# A minibinder against a Colorado potato beetle glutathione S-transferase

The binder covered a surface of putative glutathione S-transferase epsilon class member 3 from Leptinotarsa decemlineata. That surface comprised loops from the first part of the target chain, a central helix with several nonpolar side chains, and the C-terminal helix.

Target sequence: MAPKLYWILASPPARAVVLCAKQLGIELDLIEVDLLNKEQFKPEFLKMNPLHTVPVLDDDGFIVSDSHAIMTYLVSNYRKGSSLYPEDVKQRSLVDQRLYFDSGTLFANHIRVCIPILYKGAKTISPDLLTALTEAYGVLEEYLQNSNYVAGDDLTIADFSIWTTITNSSAYLPAEEDKYPHIASWLKRMEETPNNDLNKSGGDFIRNVFKSILS

Starting binder, 65 residues: MSLEEFKNLKNFVAAFFAIMGDGYNPPPGMTEEEIEAAEKRAKKILKKVYREYYGVPESVLKALD

The two are predicted to dock like this:
């Protein structure tokens, strides 16, 4: 049976898993979680993921959460040898580091910007929060100065992770081409992938939401 | 608007909070009243977004109430 992925389209980490699976030619049984009716808090979901977050993969009873862990599992179990998660120790270490950069720096700062706006009614972004995210963009620009993709010259799972994060954060903090030419070039390469329509529609929605909130 | 697009409008209220990425999980320490207020703001913003940027008629938007 196809592995089940519990997800929602608007979630960047969940979208990254679906983009990764499509690139690998892996069919997923996509199960949309009814987050408003609190399905993520029901006992059945909590047994799978006590953090009550999406995405969650169920591969014939093997349960794993966190988009990075899900993507490494999908490559290693279904497409061993794929350049999306290379087996060479040095190349893999760079991919892993870029994944941690996303979760610990780029995505973490995106969350810190979003909480006041989405949950607490703020209509402006704190300059300190924008500064932290701007510094993260500078690090990403430096990674891309030296390679065509975030972790080297080949497309990897780290590209999908960072691409979905920056798609969302760019709604309020654009990666301006004159300031970030290597991010801009990389985004063009990512937009040429066959599944860009999935990421673009999410990004357009997110931009329209932030336009309606921020003065 | 198609029936599928209409069904997805309900999910987009939850998707509003998923923009930050972890799904719809209110920060620790928010009261039920604060969460309800956040949901009301999200619904208002989403109605505005769908009206202004997607051309959804008011009669369809009122079905979200």
């Amino acid at each position: 049976m196809a592995p089940k992925l519990y997800w929602i389209l608007a979630s960047p980490p969940a979208r990254a898993v679906v983009l990764c699976a499509k690139q690998l030619g892996i069919e997923l049984d996509l199960i949309e979680v009814d987050l408003l009716n609190k399905e993520q808090f029901k006992p059945e979901f909590l047994k799978m993921n006590p953090l009550h977050t999406v995405p969650v993969l169920d591969d014939d009873g093997f349960i794993v959460s966190d988009s990075h862990a899900i993507m490494t599992y999908l490559v290693s179990n279904y497409r061993k040898g794929s350049s999306l998660y290379p087996e060479d120790v040095k190349q893999r270490s760079l991919v892993d580091q870029r994944l941690y950069f996303d979760s610990g720096t780029l995505f973490a700062n995106h969350i810190r910007v979003c909480i006041p706006i989405l949950y607490k009614g703020a209509k402006t972004i704190s300059p300190d929060l924008l500064t932290a995210l701007t510094e993260a963009y500078g690090v990403l620009e430096e990674y891309l100065q030296n390679s065509n993709y975030v972790a080297g010259d080949d497309l990897t799972i780290a590209d999908f992770s960072i691409w979905t994060t920056i798609t969302n954060s760019s709604a309020y903090l654009p990666a301006e081409e004159d300031k970030y030419p290597h991010i801009a070039s990389w985004l063009k390469r990512m937009e040429e992938t066959p599944n860009n329509d999935l990421n673009k529609s999410g990004g357009d929605f997110i931009r329209n939401v932030f336009k309606s909130i921020l003065s | 608007m198609s029936l599928e697009e209409f069904k997805n409008l309900k999910n987009f209220v939850a998707a509003f909070f998923a923009i930050m990425g972890d799904g719809y999980n209110p920060p620790p320490g928010m009261t039920e009243e604060e969460i309800e207020a956040a949901e009301k703001r999200a619904k208002k913003i989403l109605k505005k977004v769908y009206r202004e940027y997607y051309g959804v008629p008011e009669s369809v938007l009122k079905a979200l109430d």

All structures and outcomes here were computed by prediction, and none was measured in an assay. Each step applied substitutions to the baseline, the best design up to that point.

## Helix 2 and its surroundings

Step 1 was K10->R/F17->W. Binder K10 had no stable contact, while F17 lay against target L118 and Y119. The predicted outcome was a loss of affinity. R10 formed a salt bridge with target D34, but W17 kept only Y119, suggesting that the larger ring fitted less well.

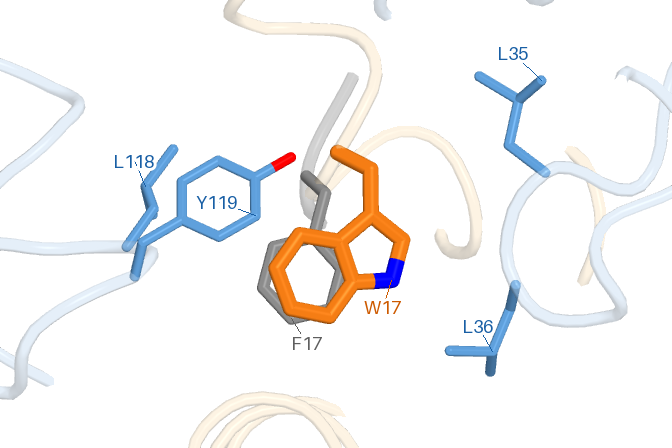
F17->W near target L35, L36, L118 and Y119, with the old side chain gray, the new one orange and target residues blue. In every panel, a dashed line is a polar contact in that particular model; the text follows the consensus of the predictions, so the two can differ.

Step 2, A14->I/A38->I, enlarged two alanines that touched target L35 and Y119, respectively. Engagement with the target likely faded. Both isoleucines kept those partners and I14 added target I8, but binder F17 lost target L118. The added bulk may have nudged helix 2.

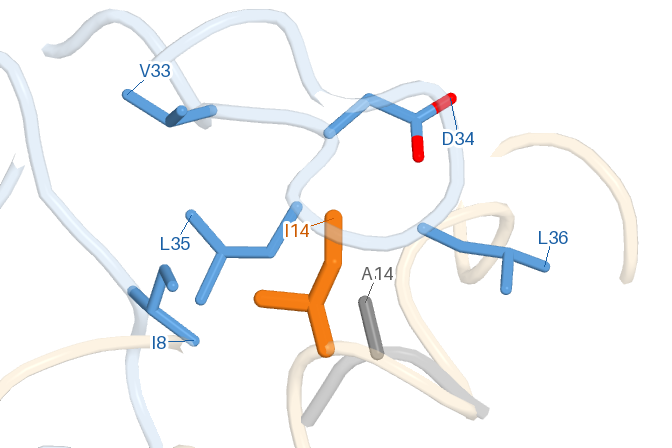
A14->I beside target I8, D34, L35 and L36.

Step 3 was G23->D/E39->Q/K48->M. Binder G23 grazed target L35, V54 and Y119, K48 grazed target S212, and binder E39 had no lasting partner. These substitutions were expected to lower affinity sharply. No reliable pose emerged, so the cause stayed open, though a loop glycine can adopt shapes that other residues resist.

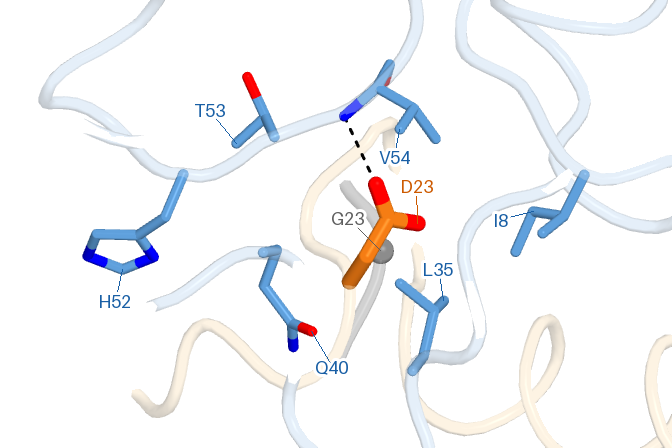
G23->D near target L35, Q40, H52 and V54.

Step 4 was K10->M/N11->K/I19->L. Binder K10 was free and N11 hydrogen-bonded to target E32. I19 sat among target L118, I206, V209 and F210, its backbone bonded to target H110 and N168. The variant was likely a poorer binder than the baseline. M10 found no partner, K11 only brushed E32, and L19 gained target F205 but lost F210 and N168. Either missing hydrogen bond could have contributed.

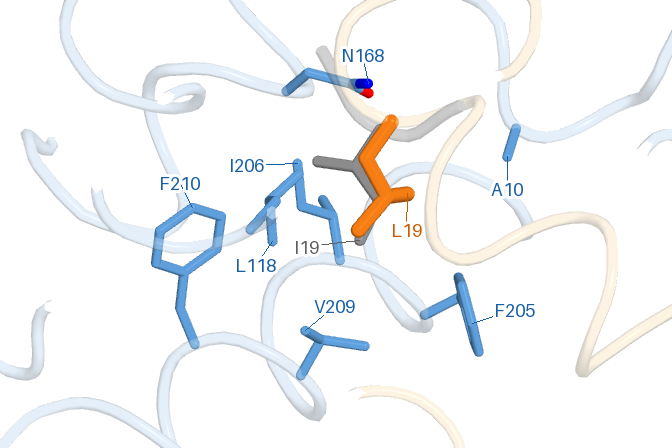
I19->L among target L118, N168, I206, V209 and F210.

Step 5, F17->H/I19->P/G21->A, replaced the binder ring against target L118 and Y119, the enclosed I19, and a glycine whose backbone bonded to target S11. The binder was predicted to bind far less readily. The pose shifted, H17 retained only Y119, and P19 and A21 made glancing contacts. Proline lacks a backbone NH and may have distorted the helix, although it was not tested alone.

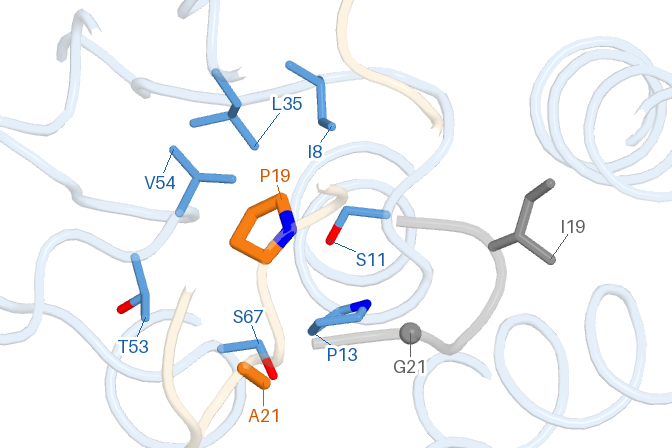
I19->P/G21->A near target S11, P13 and T53, with the old binder laid onto the new pose.

Step 6 introduced only A18->L, where the alanine had rested on target A10. Binding was predicted to weaken. L18 reached target I8 and L35 instead, while binder F17, M20 and Y24 lost target L118, C114 and L35, respectively. The site probably had too little room for leucine.

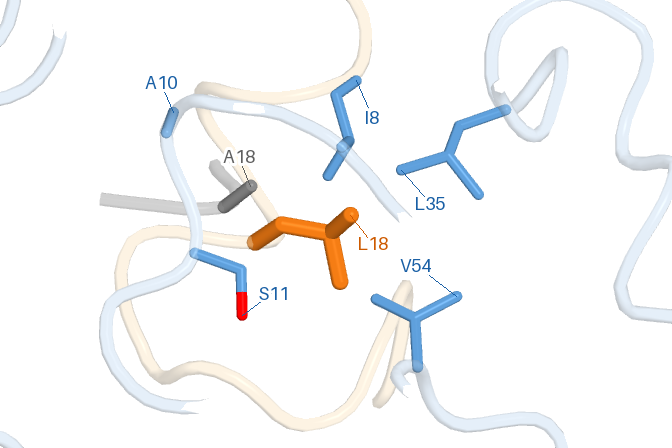
A18->L beside target I8, A10 and L35.

## Helices 2 and 3 against the target helices

Step 7 was F17->I/I45->M/V49->A. Binder F17 touched target L118 and Y119, I45 touched target I213, and V49 touched target N208 and V209. The predicted outcome was a large loss of affinity. The complex could not be placed with confidence, perhaps because three nonpolar contacts were reshaped at once.

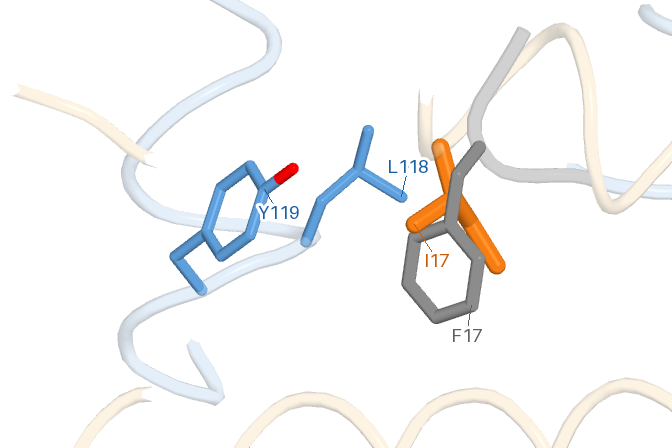
F17->I beside target L118 and Y119.

Step 8 was A15->I/M20->A/L46->M. Binder A15 skimmed target I8 and A10, M20 lay across target I111, C114, I115 and Y119, and L46 met target F205. Engagement likely intensified, and this became the baseline. A20 kept C114 and gained a backbone hydrogen bond to target H110. I15 brushed F205, M46 retained it and binder Y54 gained it. Helix 2 may have seated better, but no single substitution could be credited.

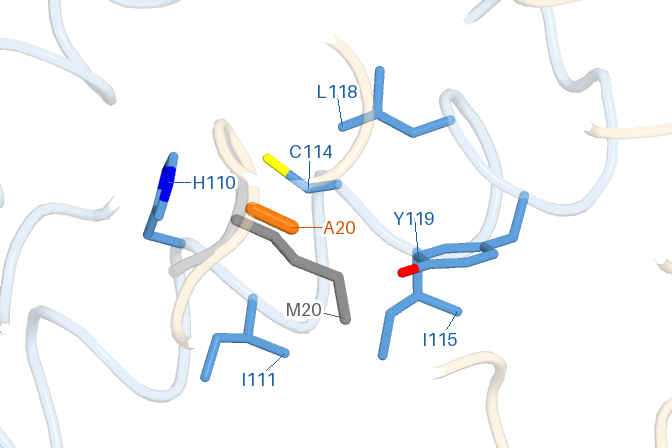
M20->A among target H110, I111, C114, I115 and Y119.

Step 9, I45->L, altered a binder residue resting on target I213. It was expected to lower affinity. L45 kept I213 and added target S212, while binder P27 lost target I115. These small changes did not clearly explain the result.

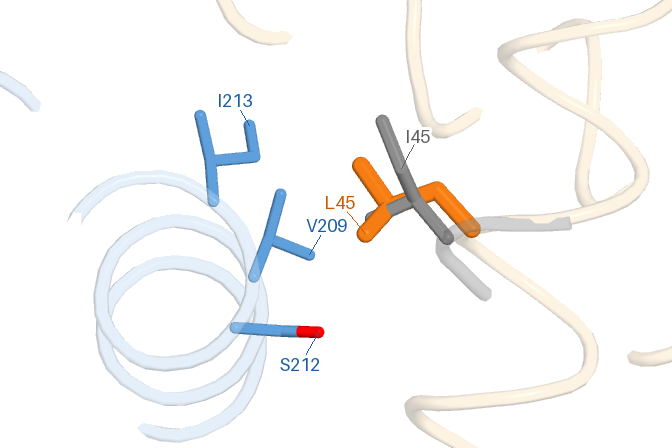
I45->L near target V209, S212 and I213.

Step 10 was A38->G/E39->K/Y53->L. Binder A38 touched target Y119, binder E39 now formed a salt bridge with target K38, and Y53 lay on target N208. The variant was likely a far poorer binder than the baseline. No dependable pose was found. Repulsion between the two lysines and a helix loosened by glycine were both plausible causes.

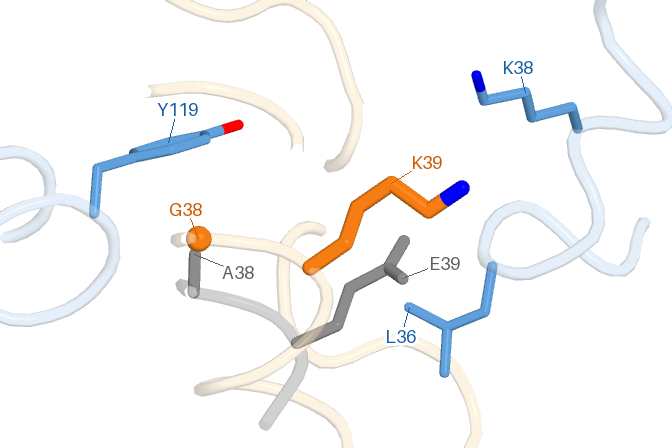
E39->K/A38->G near target L36, K38 and Y119.

## Both ends of helix 2

Step 11, F12->P, changed a residue at the start of binder helix 2 with no consistent target contact. The binder was predicted to bind more readily, and the proline entered the baseline. P12 also stayed off the target, but binder K10 now met target E32 and D34, with a backbone hydrogen bond to E32. A few contacts elsewhere lapsed. Proline suits the first turn of a helix and may have steadied the preceding loop.

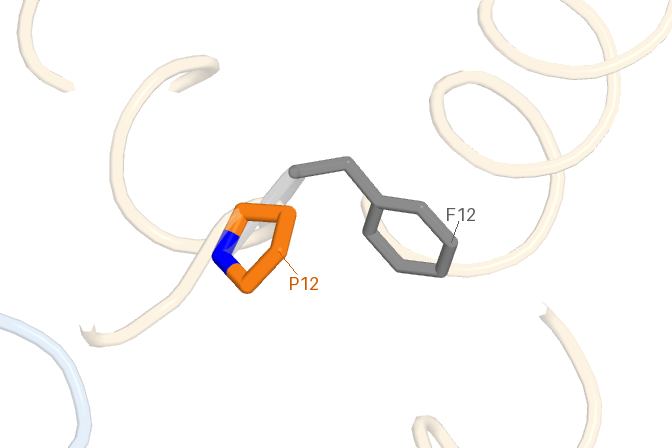
F12->P, with no target residue close enough to be drawn.

Step 12 introduced A14->H/I15->D/V49->F. In this baseline, binder A14 touched target L36, I15 touched target I8, A10 and F205, and V49 touched target N208 and V209. Binding was predicted to weaken greatly. H14 and D15 made only faint contacts, F49 traded V209 for F205, and binder K10 and N11 lost backbone bonds to target E32. Aspartate probably suited those nonpolar neighbours poorly, though all three substitutions could have mattered.

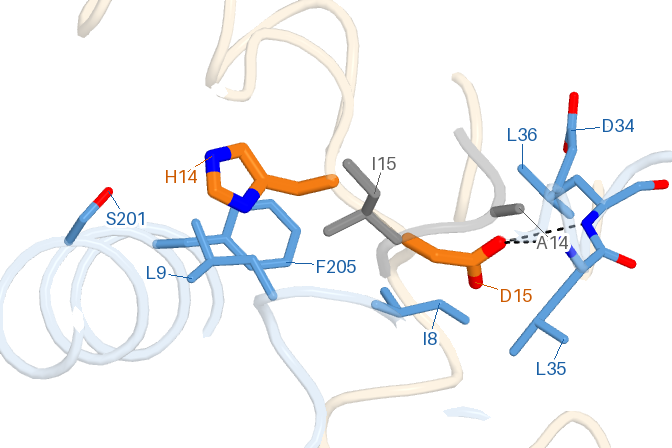
A14->H/I15->D near target I8, L36 and F205, with the old binder laid onto the new pose.

Step 13 was K10->F/F17->K/A38->G. Binder K10 met target E32 and D34 and formed a salt bridge with target E39. F17 touched target L36, L118 and Y119, and A38 also touched Y119. The predicted outcome was a steep loss of affinity. F10 had no stable partner, and K17 and G38 only skimmed Y119. The binder had apparently given up both a charge pairing and nonpolar packing.

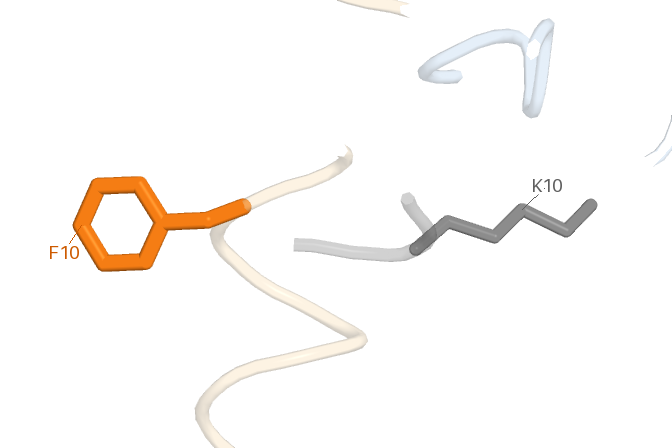
K10->F, with the old binder laid onto the new pose and no target residue close enough to be drawn.

Step 14 was I19->M/A20->D/A38->L. Binder I19 sat against target I206, V209 and F210, A20 against target C114, and A38 against target Y119. The backbones of I19 and A20 both bonded to target H110. Engagement likely remained about steady, and the baseline was kept. M19 preserved its backbone bonds to target H110 and N168 and exchanged F210 for L118 and F205. D20 lost its H110 bond but reached Y119, which L38 also touched. Gains and losses may have cancelled.

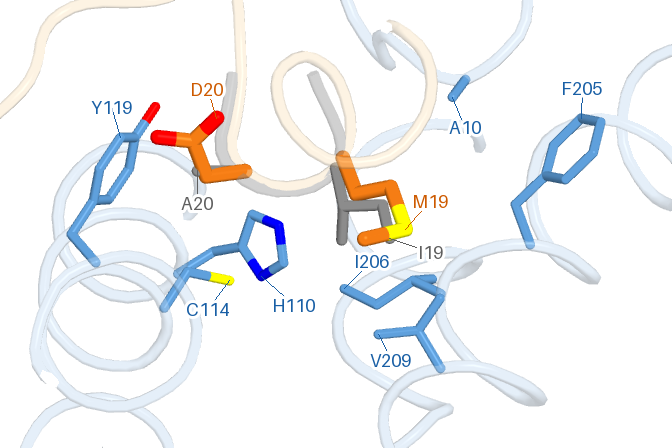
I19->M/A20->D among target H110, C114, Y119, F205 and V209.

## Helix 4 and the contact face of helix 2

Step 15, S59->E, changed a helix 4 residue with no lasting target contact. It was expected to leave affinity roughly intact and was not adopted. E59 found no partner either, which probably explained the lack of effect.

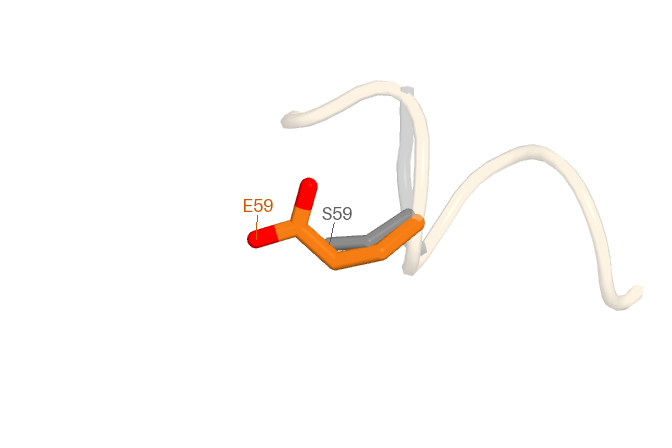
S59->E, with no target residue close enough to be drawn.

Step 16 was S59->E/V60->A, and neither old residue had a stable target contact. The variant was likely a better binder than the baseline and replaced it. Both new residues stayed off the target, but binder I19 gained target L118 and F205, and Y53 gained target K211, while a few other contacts dropped out. Since S59->E alone had been neutral, V60->A seemed responsible, by itself or with E59. Alanine favors helices and may have acted through the binder's fold.

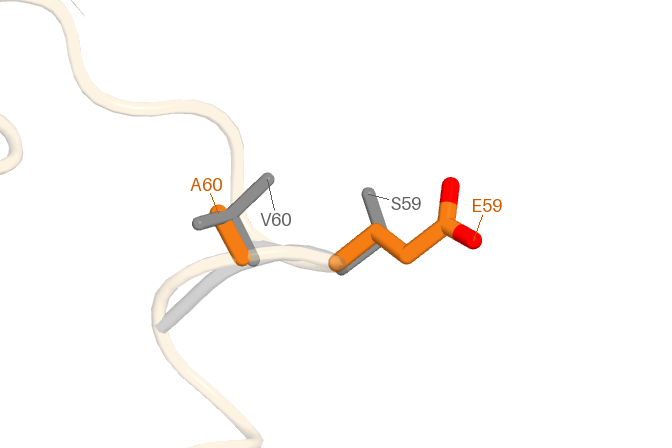
S59->E/V60->A, with no target residue close enough to be drawn.

Step 17, F17->L, replaced the ring spanning target L36, L118 and Y119. The binder was predicted to bind much less readily. L17 reached only L36. This single substitution suggested that nonpolar character was not enough, and that the size and shape of phenylalanine bridged the target's loop and central helix.

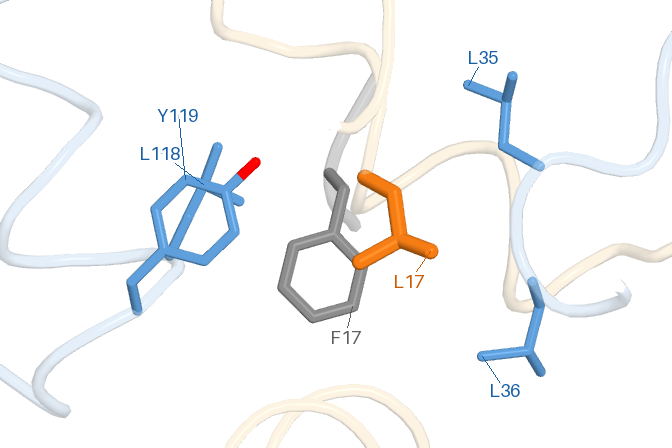
F17->L among target L35, L36, L118 and Y119.

Step 18 introduced N11->D/I15->W. Binder N11 hydrogen-bonded to target D34, and I15 lay on target F205. Binding was predicted to weaken. D11 bonded to the backbone of target L35 and L36 but sat near the like charge of D34. W15 added target I8, L9, A10 and E32, while binder A20 lost its bond to target H110. Repulsion or a displaced helix may have outweighed the new contacts.

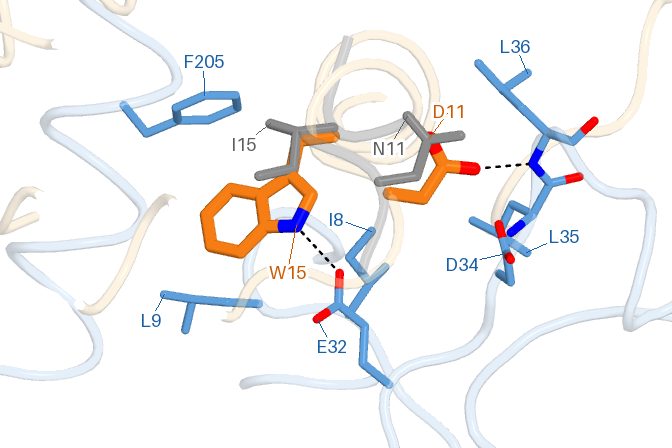
N11->D/I15->W near target I8, E32, D34 and F205.

## The whole interface

The best design came from step 16 and carried F12->P/A15->I/M20->A/L46->M/S59->E/V60->A. It was predicted to bind far better than the start, with a confidently modelled interface.

Final sequence: MSLEEFKNLKNPVAIFFAIAGDGYNPPPGMTEEEIEAAEKRAKKIMKKVYREYYGVPEEALKALD

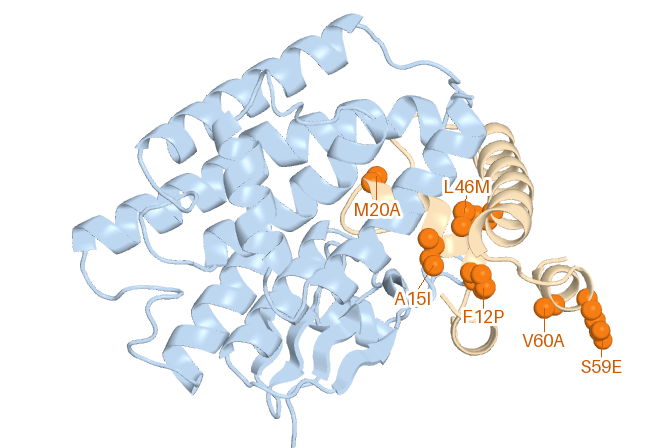
The final complex, with the target pale blue, the binder pale orange and side chains that differ from the start as orange spheres.

The predictions favored an interface centred on binder helix 2. Position 17 wanted phenylalanine between target L36, L118 and Y119, and every variant replacing it fared worse. Position 19 suited isoleucine, or possibly methionine, against target I206 and V209, with backbone bonds to target H110 and N168. The favored design had alanines at 14, 18 and 20, and isoleucine at 15 beside target F205.

Around this core, binder Y24, P26, P27 and A38 gathered on target Y119, while I45, M46, V49, Y53 and Y54 covered the C-terminal helix with nonpolar and aromatic side chains. Binder K10 and N11 suited the acidic patch of target E32, D34 and E39, and binder E39 paired with target K38. Away from the contact surface, the predictions favored proline at 12 and alanine at 60 alongside E59.

They argued against leucine at binder positions 18 and 45. With less certainty, since these came in combinations, they also disfavored bulk at 14, proline at 19, glycine at 38 and like charges facing each other. Extra contacts alone did not reliably raise predicted affinity.